A nanobody against a Burkholderiales regulator of ribonuclease activity B domain-containing protein

The nanobody covered a surface made of one side of a helix, the neighbouring strands and nearby loops of the target, a regulator of ribonuclease activity B domain-containing protein from Burkholderiales. This surface mixed aromatic and other nonpolar side chains with acidic ones. All structures and effects on binding described here came from computational prediction, not from laboratory measurement.

Target sequence: MITRQDMVELFADMKQNAPWDSDKPLLWGYFFSDQDKAKLERAAPLLQARGYQVVGVFDSKPDSETPALWWLHVEKVEEHTVETLDVRNQEFYKFAEEQQIETYDGMDVGPAPK

Starting nanobody, numbered sequentially along the chain rather than by an antibody scheme: QVQLVESGGGLVQAGGSLRLSCAASESISSFRFMGWFRQAPGPEREFVATIDMRFGETYYRNSVKGRFTISRDNAKNTVYLQMNNMKPEDTAVYYCAARPPIFSAGTGANWYWGQGTQVTVSS

Modelled complex:
């Protein structure tokens, strides 16, 4: 479970190591996972309707003979603080529960594309 | 787990050039960012150059902009730092670093780090 303290540490790391300004709009990525690809495919348009760009649904281990863990990747250019990101994480935990998605557990951040 | 191995460090005269290489144990296209940091005695490790592996953009510390160039060779799983017009102030241990594309709770946005290679610029 992603905690507020995890977000404090993320922002500290960006301040020390990232070439971009954490106080500016950035490209934030958010990841959901489930063994059932169809759940993720149904969730994608719901997140798109909420203003996220859907990057895709992908298999985390495409060469495995066992059922793969699937990932839904959505993203949005936005500004965050520790507090707003923590609120977003709580909203996504609730969204995952409502859609019966196994996990919301992952993010990415980088400069907004030109 | 991920291993980064720097090479190409050494002694160079001021105004000279040196090229650092960083070989990765995994495909470098699997990272979100790769880059170079450096640490001189005393001060904290500082950013030198980074390449955005997804979008191809490069970023440089102001003091090296125009003199240093970061590049990659996906086929060789290698990232390079070409250092031209070197100055004594560039003397440091240079570290290759890579950041994963997805991070979760407890992992943060942690960079993987190489062991470093010494670069010394003499007057």
């Amino acid at each position: 479970m992603i905690t507020r303290q995890d977000m404090v540490e993320l922002f500290a790391d960006m301040k020390q190591n990232a070439p971009w300004d954490s106080d500016k709009p950035l490209l934030w990525g958010y990841f959901f996972s489930d063994q059932d690809k169809a759940k993720l495919e149904r969730a994608a348009p719901l997140l798109q309707a909420r203003g996220y760009q859907v990057v895709g649904v992908f298999d985390s281990k495409p060469d495995s003979e066992t059922p793969a863990l699937w990932w839904l990747h959505v993203e949005k250019v936005e500004e965050h603080t520790v507090e707003t990101l923590d609120v977003r994480n709580q909203e996504f935990y609730k969204f995952a529960e409502e859609q019966q998605i196994e996990t919301y557990d992952g993010m990415d951040v980088g400069p907004a594309p030109k | 787990q991920v291993q980064l191995v720097e090479s190409g460090g050494g002694l160079v005269q001021a105004g000279g050039s040196l090229r650092l290489s960083c070989a990765a144990s995994e495909s470098i296209s699997s990272f979100r960012f790769m880059g170079w940091f450096r640490q001189a005695p005393g001060p904290e490790r500082e950013f030198v150059a980074t390449i955005d592996m997804r979008f191809g953009e490069t970023y440089y510390r102001n003091s090296v902009k125009g003199r240093f160039t970061i590049s990659r060779d996906n086929a060789k799983n290698t990232v390079y730092l070409q250092m031209n017009n070197m100055k004594p102030e560039d003397t440091a241990v240079y570290y290759c670093a890579a950041r994963p594309p997805i991070f979760s709770a407890g992992t943060g946005a942690n960079w993987y780090w190489g062991q470093g290679t010494q670069v010394t610029v003499s007057s």

Initially, the binder's CDR1 met target Asp108 and the area around Trp20, while CDR2 reached target Pro19, Leu27, Glu75 and Pro111. CDR3 lay across the helix and the strand carrying target Met107, and framework residues touched target Asn17 and Pro19. Each mutant was compared with the working design, the best one up to that point.

The F33E+A105V mutations were predicted to compromise affinity severely, and the mutant could not be placed reliably on the target. Binder Phe33 in CDR1 had rested against target Trp20, Gly110 and Pro111, and Ala105 in CDR3 against target Met1 and Ile2. A carboxylate in the nonpolar site at position 33 seemed the likelier problem, although the mutations were not separated.

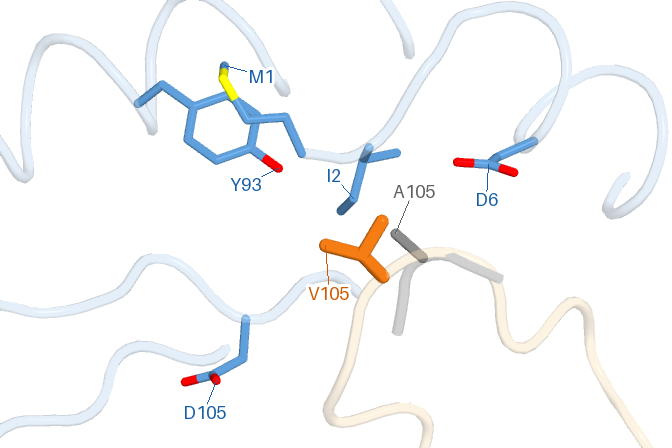
Close-up of A105V near target Met1, Ile2 and Asp6, with the old side chain gray, the new one orange and target residues blue. Here and below, any dashes link polar atoms that lie close in one sampled model; the description keeps to bonds found in a majority of the models.

Introduced into this binder, Y59A was a large predicted setback for binding, leaving no dependable model of the complex. Tyr59 in CDR2 had lain against target Pro19 and Pro111. Aromatic faces pair well with proline rings, and a methyl group was probably too small to reach them.

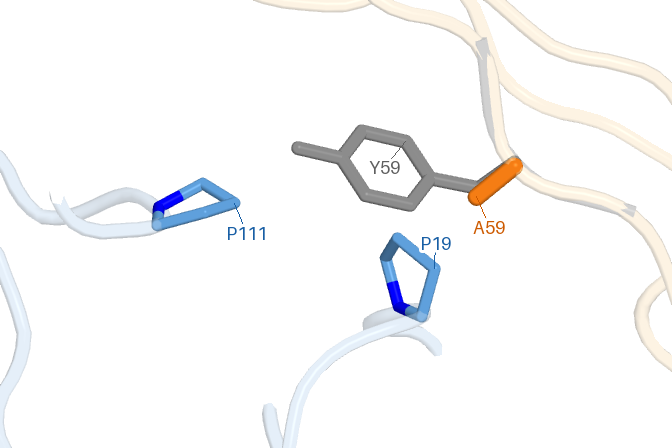
Y59A, overlaid on the earlier design's pose, with target Pro19 and Pro111.

Predicted binding strength for the A105P mutant was higher than for the working design. Binder Pro105 kept alanine's contact with target Ile2 and traded Met1 for Met7 and Met107. Binder Ile102 gained target Gly106, while binder Thr50 eased away from target Pro19. The ring probably filled the nonpolar space better and may also have stiffened CDR3. A105P was carried forward.

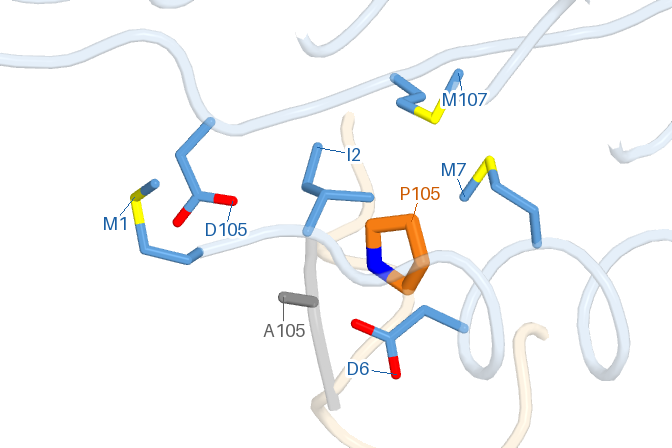
A105P among target Met1, Ile2, Met7 and Met107.

The computed outcome of M34V+P100G was a strongly destabilized complex. Neither position, in CDR1 and CDR3 respectively, touched the target consistently before or after. Yet binder Arg32 and Arg99 lost their contact and salt bridge, respectively, with target Asp108, and binder Ile102 moved from target Phe31 to Leu10. A smaller side chain beneath CDR1 or a flexible glycine in CDR3 could have disturbed the loops indirectly.

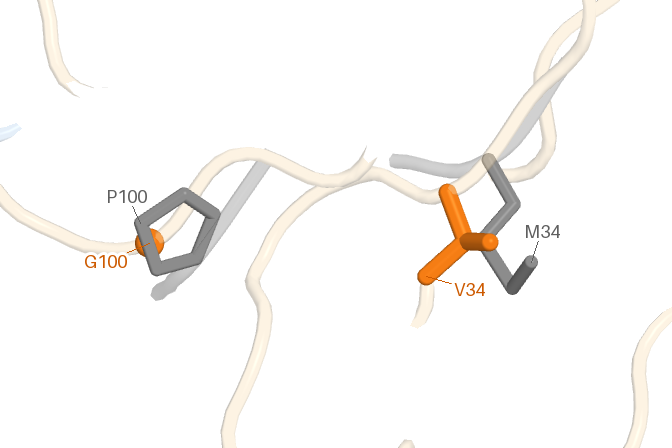
M34V+P100G, with no target residue close enough to be drawn.

The P101R mutation boosted predicted affinity and joined the working design. Pro101 in CDR3 had only grazed target Phe31, Met107 and Asp108, and arginine extended this light contact to target Phe58 and His73. A long cationic side chain could suit such aromatic and acidic surroundings, but the contacts were too faint to explain the gain.

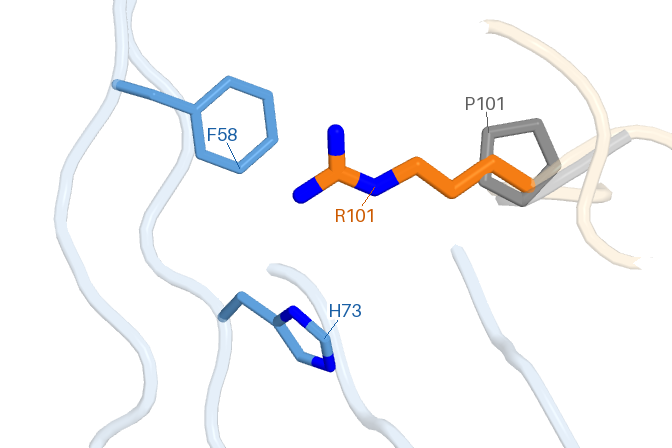
P101R beside target Phe58 and His73.

R99K was a setback for modelled binding. Arg99 in CDR3 had formed a salt bridge with target Asp108 and a hydrogen bond to the backbone of target Val109. Lysine gave up both and paired with target Asp13 on the helix, and binder Arg32 and Phe103 also lost contact with Asp108. Positive charge alone seemed insufficient, probably because the broad guanidinium group could reach acid and backbone together.

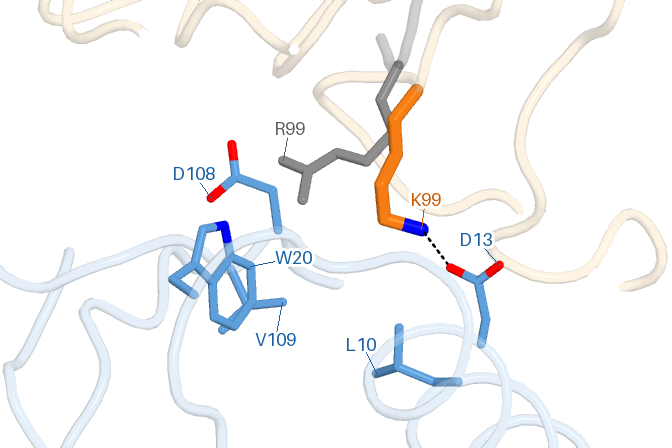
R99K with target Asp13, Asp108 and Val109.

Binding of the F33I+R54K mutant was expected to be far weaker than that of the working design, and no trustworthy binding mode emerged. Isoleucine removed the binder's flat ring from target Trp20, Gly110 and Pro111. Lysine shortened the CDR2 side chain that had formed a salt bridge with target Glu75. Either could have been responsible.

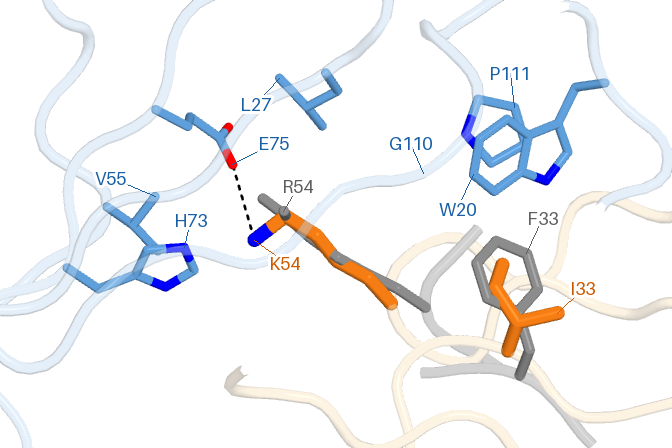
F33I+R54K with target Trp20, Glu75, Gly110 and Pro111.

The outcome of T50D+N110Y was a large predicted loss of complex stability. Position 50 in CDR2 only brushed target Pro19 as either residue, while Tyr110 in CDR3 kept asparagine's contact with target Asp13 and added Leu10. Binder Phe55, Ile102 and Phe103 lost target Pro113, Phe58 and Asp108, respectively. An unpaired charge beside the target's proline was a plausible cost, but this pair alone could not establish that.

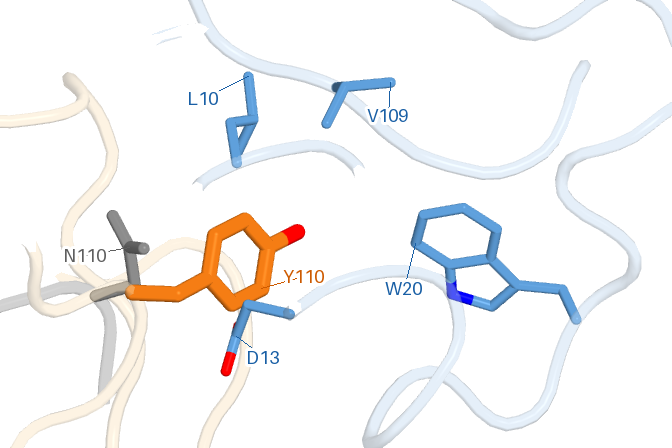
N110Y near target Leu10 and Asp13.

The R99N+R101Y mutations sharply compromised computed affinity. Binder Asn99 made no lasting contact in place of arginine's bonds to target Asp108 and Val109, and binder Tyr101 only skimmed target Phe31, Met107 and Asp108. Binder Arg32 and Phe103 again lost contact with Asp108. The resemblance to R99K pointed to position 99, though removing both positive charges may have added to the damage.

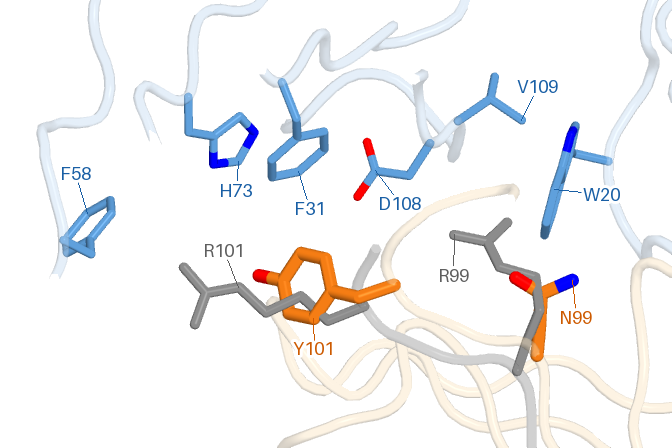
R99N+R101Y with target Phe31, Phe58, Asp108 and Val109.

In this binder, R32Y was a major setback for predicted binding, and the mutant's placement on the target was uncertain. Arg32 in CDR1 had lain against target Asp108 and formed a salt bridge with it. Neutral tyrosine could not supply that charge pairing, which suggested that the aspartate needed Arg32 as well as binder Arg99.

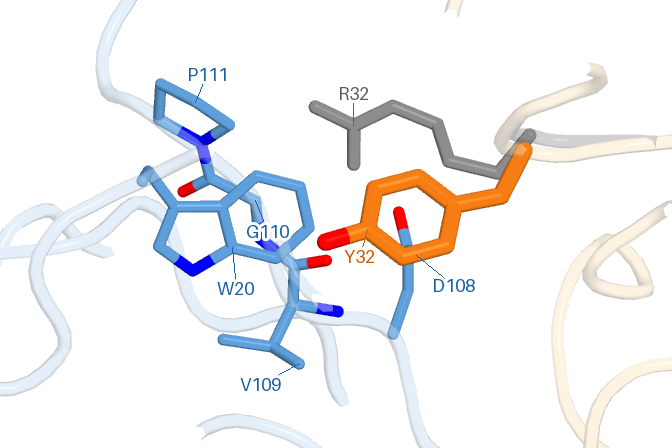
R32Y, overlaid on the earlier design's pose, near target Trp20 and Asp108.

Modelled binding strength for Y59W+N110Y was higher than for the working design, and both mutations were kept. Binder Trp59 preserved the contacts with target Pro19 and Pro111 and added Trp20, while binder Tyr110 again covered target Leu10 and Asp13. Binder Thr50 returned to target Pro19, and Arg101 settled against target Phe58. Both larger side chains plausibly buried more nonpolar surface, but neither could be credited alone. Since Tyr110 was accepted here, T50D became the likelier cause of the earlier loss.

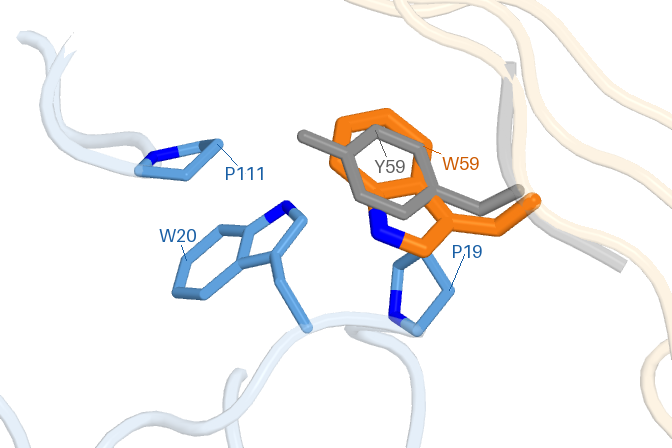
Y59W against target Pro19, Trp20 and Pro111.

The predicted outcome of S104D was a much less stable complex. Ser104 in CDR3 had hydrogen-bonded to the backbone of target Asp105, whereas aspartate found no consistent partner. The salt bridge from binder Arg99 to target Asp108 also disappeared. Replacing a hydrogen-bond donor with a negative charge beside a target acid probably displaced the loop.

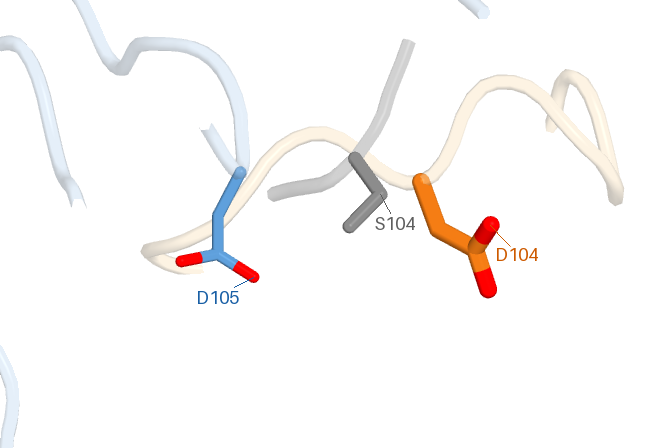
S104D next to target Asp105.

The T50K+I102V mutations were computed to compromise affinity greatly, with no convincing arrangement of the two proteins. Binder Thr50 had touched target Pro19, and Ile102 in CDR3 had nestled among target Phe31, Phe58, Trp71 and Gly106. Lysine may have put a charge in a nonpolar spot, and the shorter valine may have underfilled the aromatic site. Their shares remained unresolved.

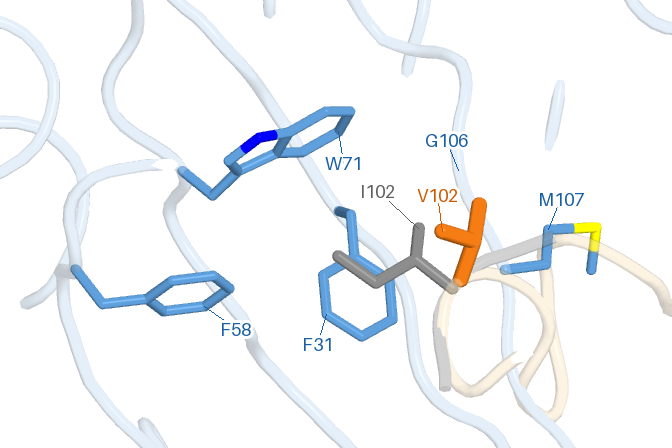
I102V, overlaid on the earlier design's pose, with target Phe31, Phe58, Trp71 and Gly106.

Introduced together, T50F+R101N were about neutral for predicted binding, and the working design stayed as it was. Binder Phe50 touched target Pro19 as threonine had. Binder Asn101 gave up target Phe58 for glancing contacts with Phe31, Met107 and Asp108, and binder Pro105 lost target Asp6. Either both mutations were mild or one offset the other. Position 50 could evidently hold a large side chain, so charge seemed a likelier problem there than size.

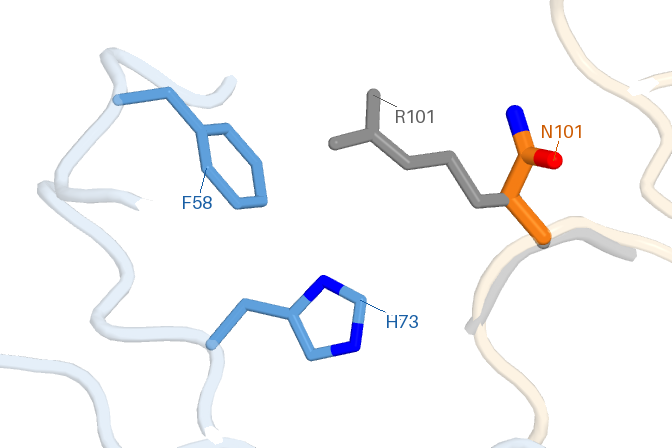
R101N near target Phe58 and His73.

Binding strength for the R99Y mutant seemed far lower in the prediction than for the working design. Binder Tyr99 made only slight contact with target Leu10 and Asp13, abandoning Asp108 and Val109. Binder Arg101 and Ile102 both left target Phe58. As with lysine and asparagine, losing arginine's bonds to the strand appeared to unsettle the neighbouring CDR3 residues.

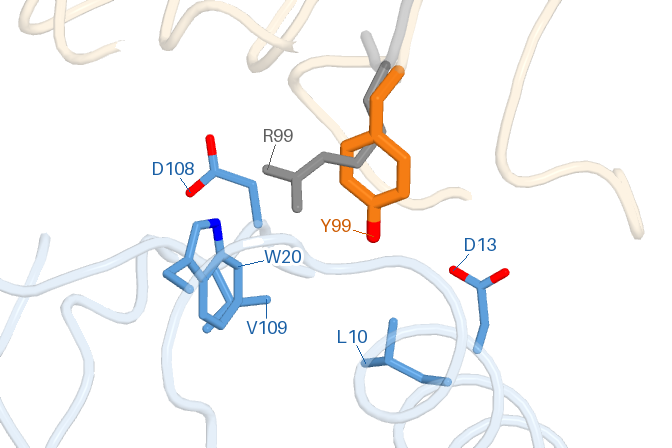
R99Y with target Leu10, Asp13, Asp108 and Val109.

The expected outcome of R32Y+F33I was a heavily destabilized complex, for which no reliable structure was obtained. The pair removed CDR1's charged partner for target Asp108 and its ring against target Trp20, Gly110 and Pro111. R32Y alone had done as much to an earlier design, so little could be concluded about isoleucine.

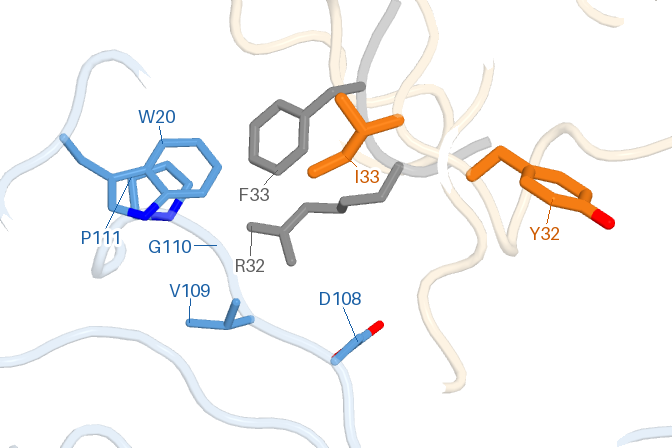
R32Y+F33I near target Trp20, Asp108, Gly110 and Pro111.

The best design overall carried Y59W+P101R+A105P+N110Y. It was predicted to bind far better than the starting nanobody, and its interface was modelled with confidence.

Final sequence: QVQLVESGGGLVQAGGSLRLSCAASESISSFRFMGWFRQAPGPEREFVATIDMRFGETWYRNSVKGRFTISRDNAKNTVYLQMNNMKPEDTAVYYCAARPRIFSPGTGAYWYWGQGTQVTVSS

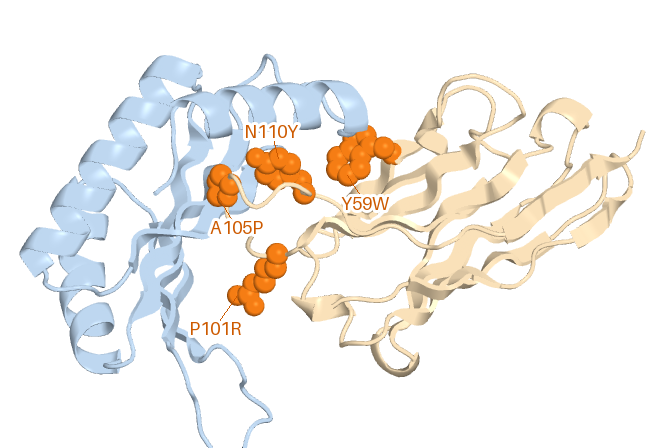
The whole final complex, with the target pale blue, the binder pale orange and side chains that differ from the start as orange spheres.

The predictions favored arginine at binder positions 32 and 99, both paired with target Asp108, and a small hydrogen-bond donor, Ser104, at the backbone of target Asp105. Around the target's Pro19, Trp20 and Pro111 they favored aromatic side chains, with tryptophan at binder position 59 and, on less direct evidence, phenylalanine at 33. Proline at binder position 105 suited target Ile2, Met7 and Met107. Tyrosine at 110 covered target Leu10 and Asp13, though it was never tested alone, and arginine at 101 beat proline without proving essential.

The favored design also kept binder Ile102 in the target's aromatic cluster and Arg54 on target Glu75, both changed only in pairs. Binder Phe103, never mutated, lay on target Leu10 and Met107 and made a backbone hydrogen bond with the latter. The changes to avoid, according to the predictions, were replacing either arginine at target Asp108, even with lysine at 99, shrinking binder position 59 and placing an acid at 104. More tentatively, they argued against charge at binder positions 33 and 50 and against altering Met34 and Pro100, which may support the loops without touching the target.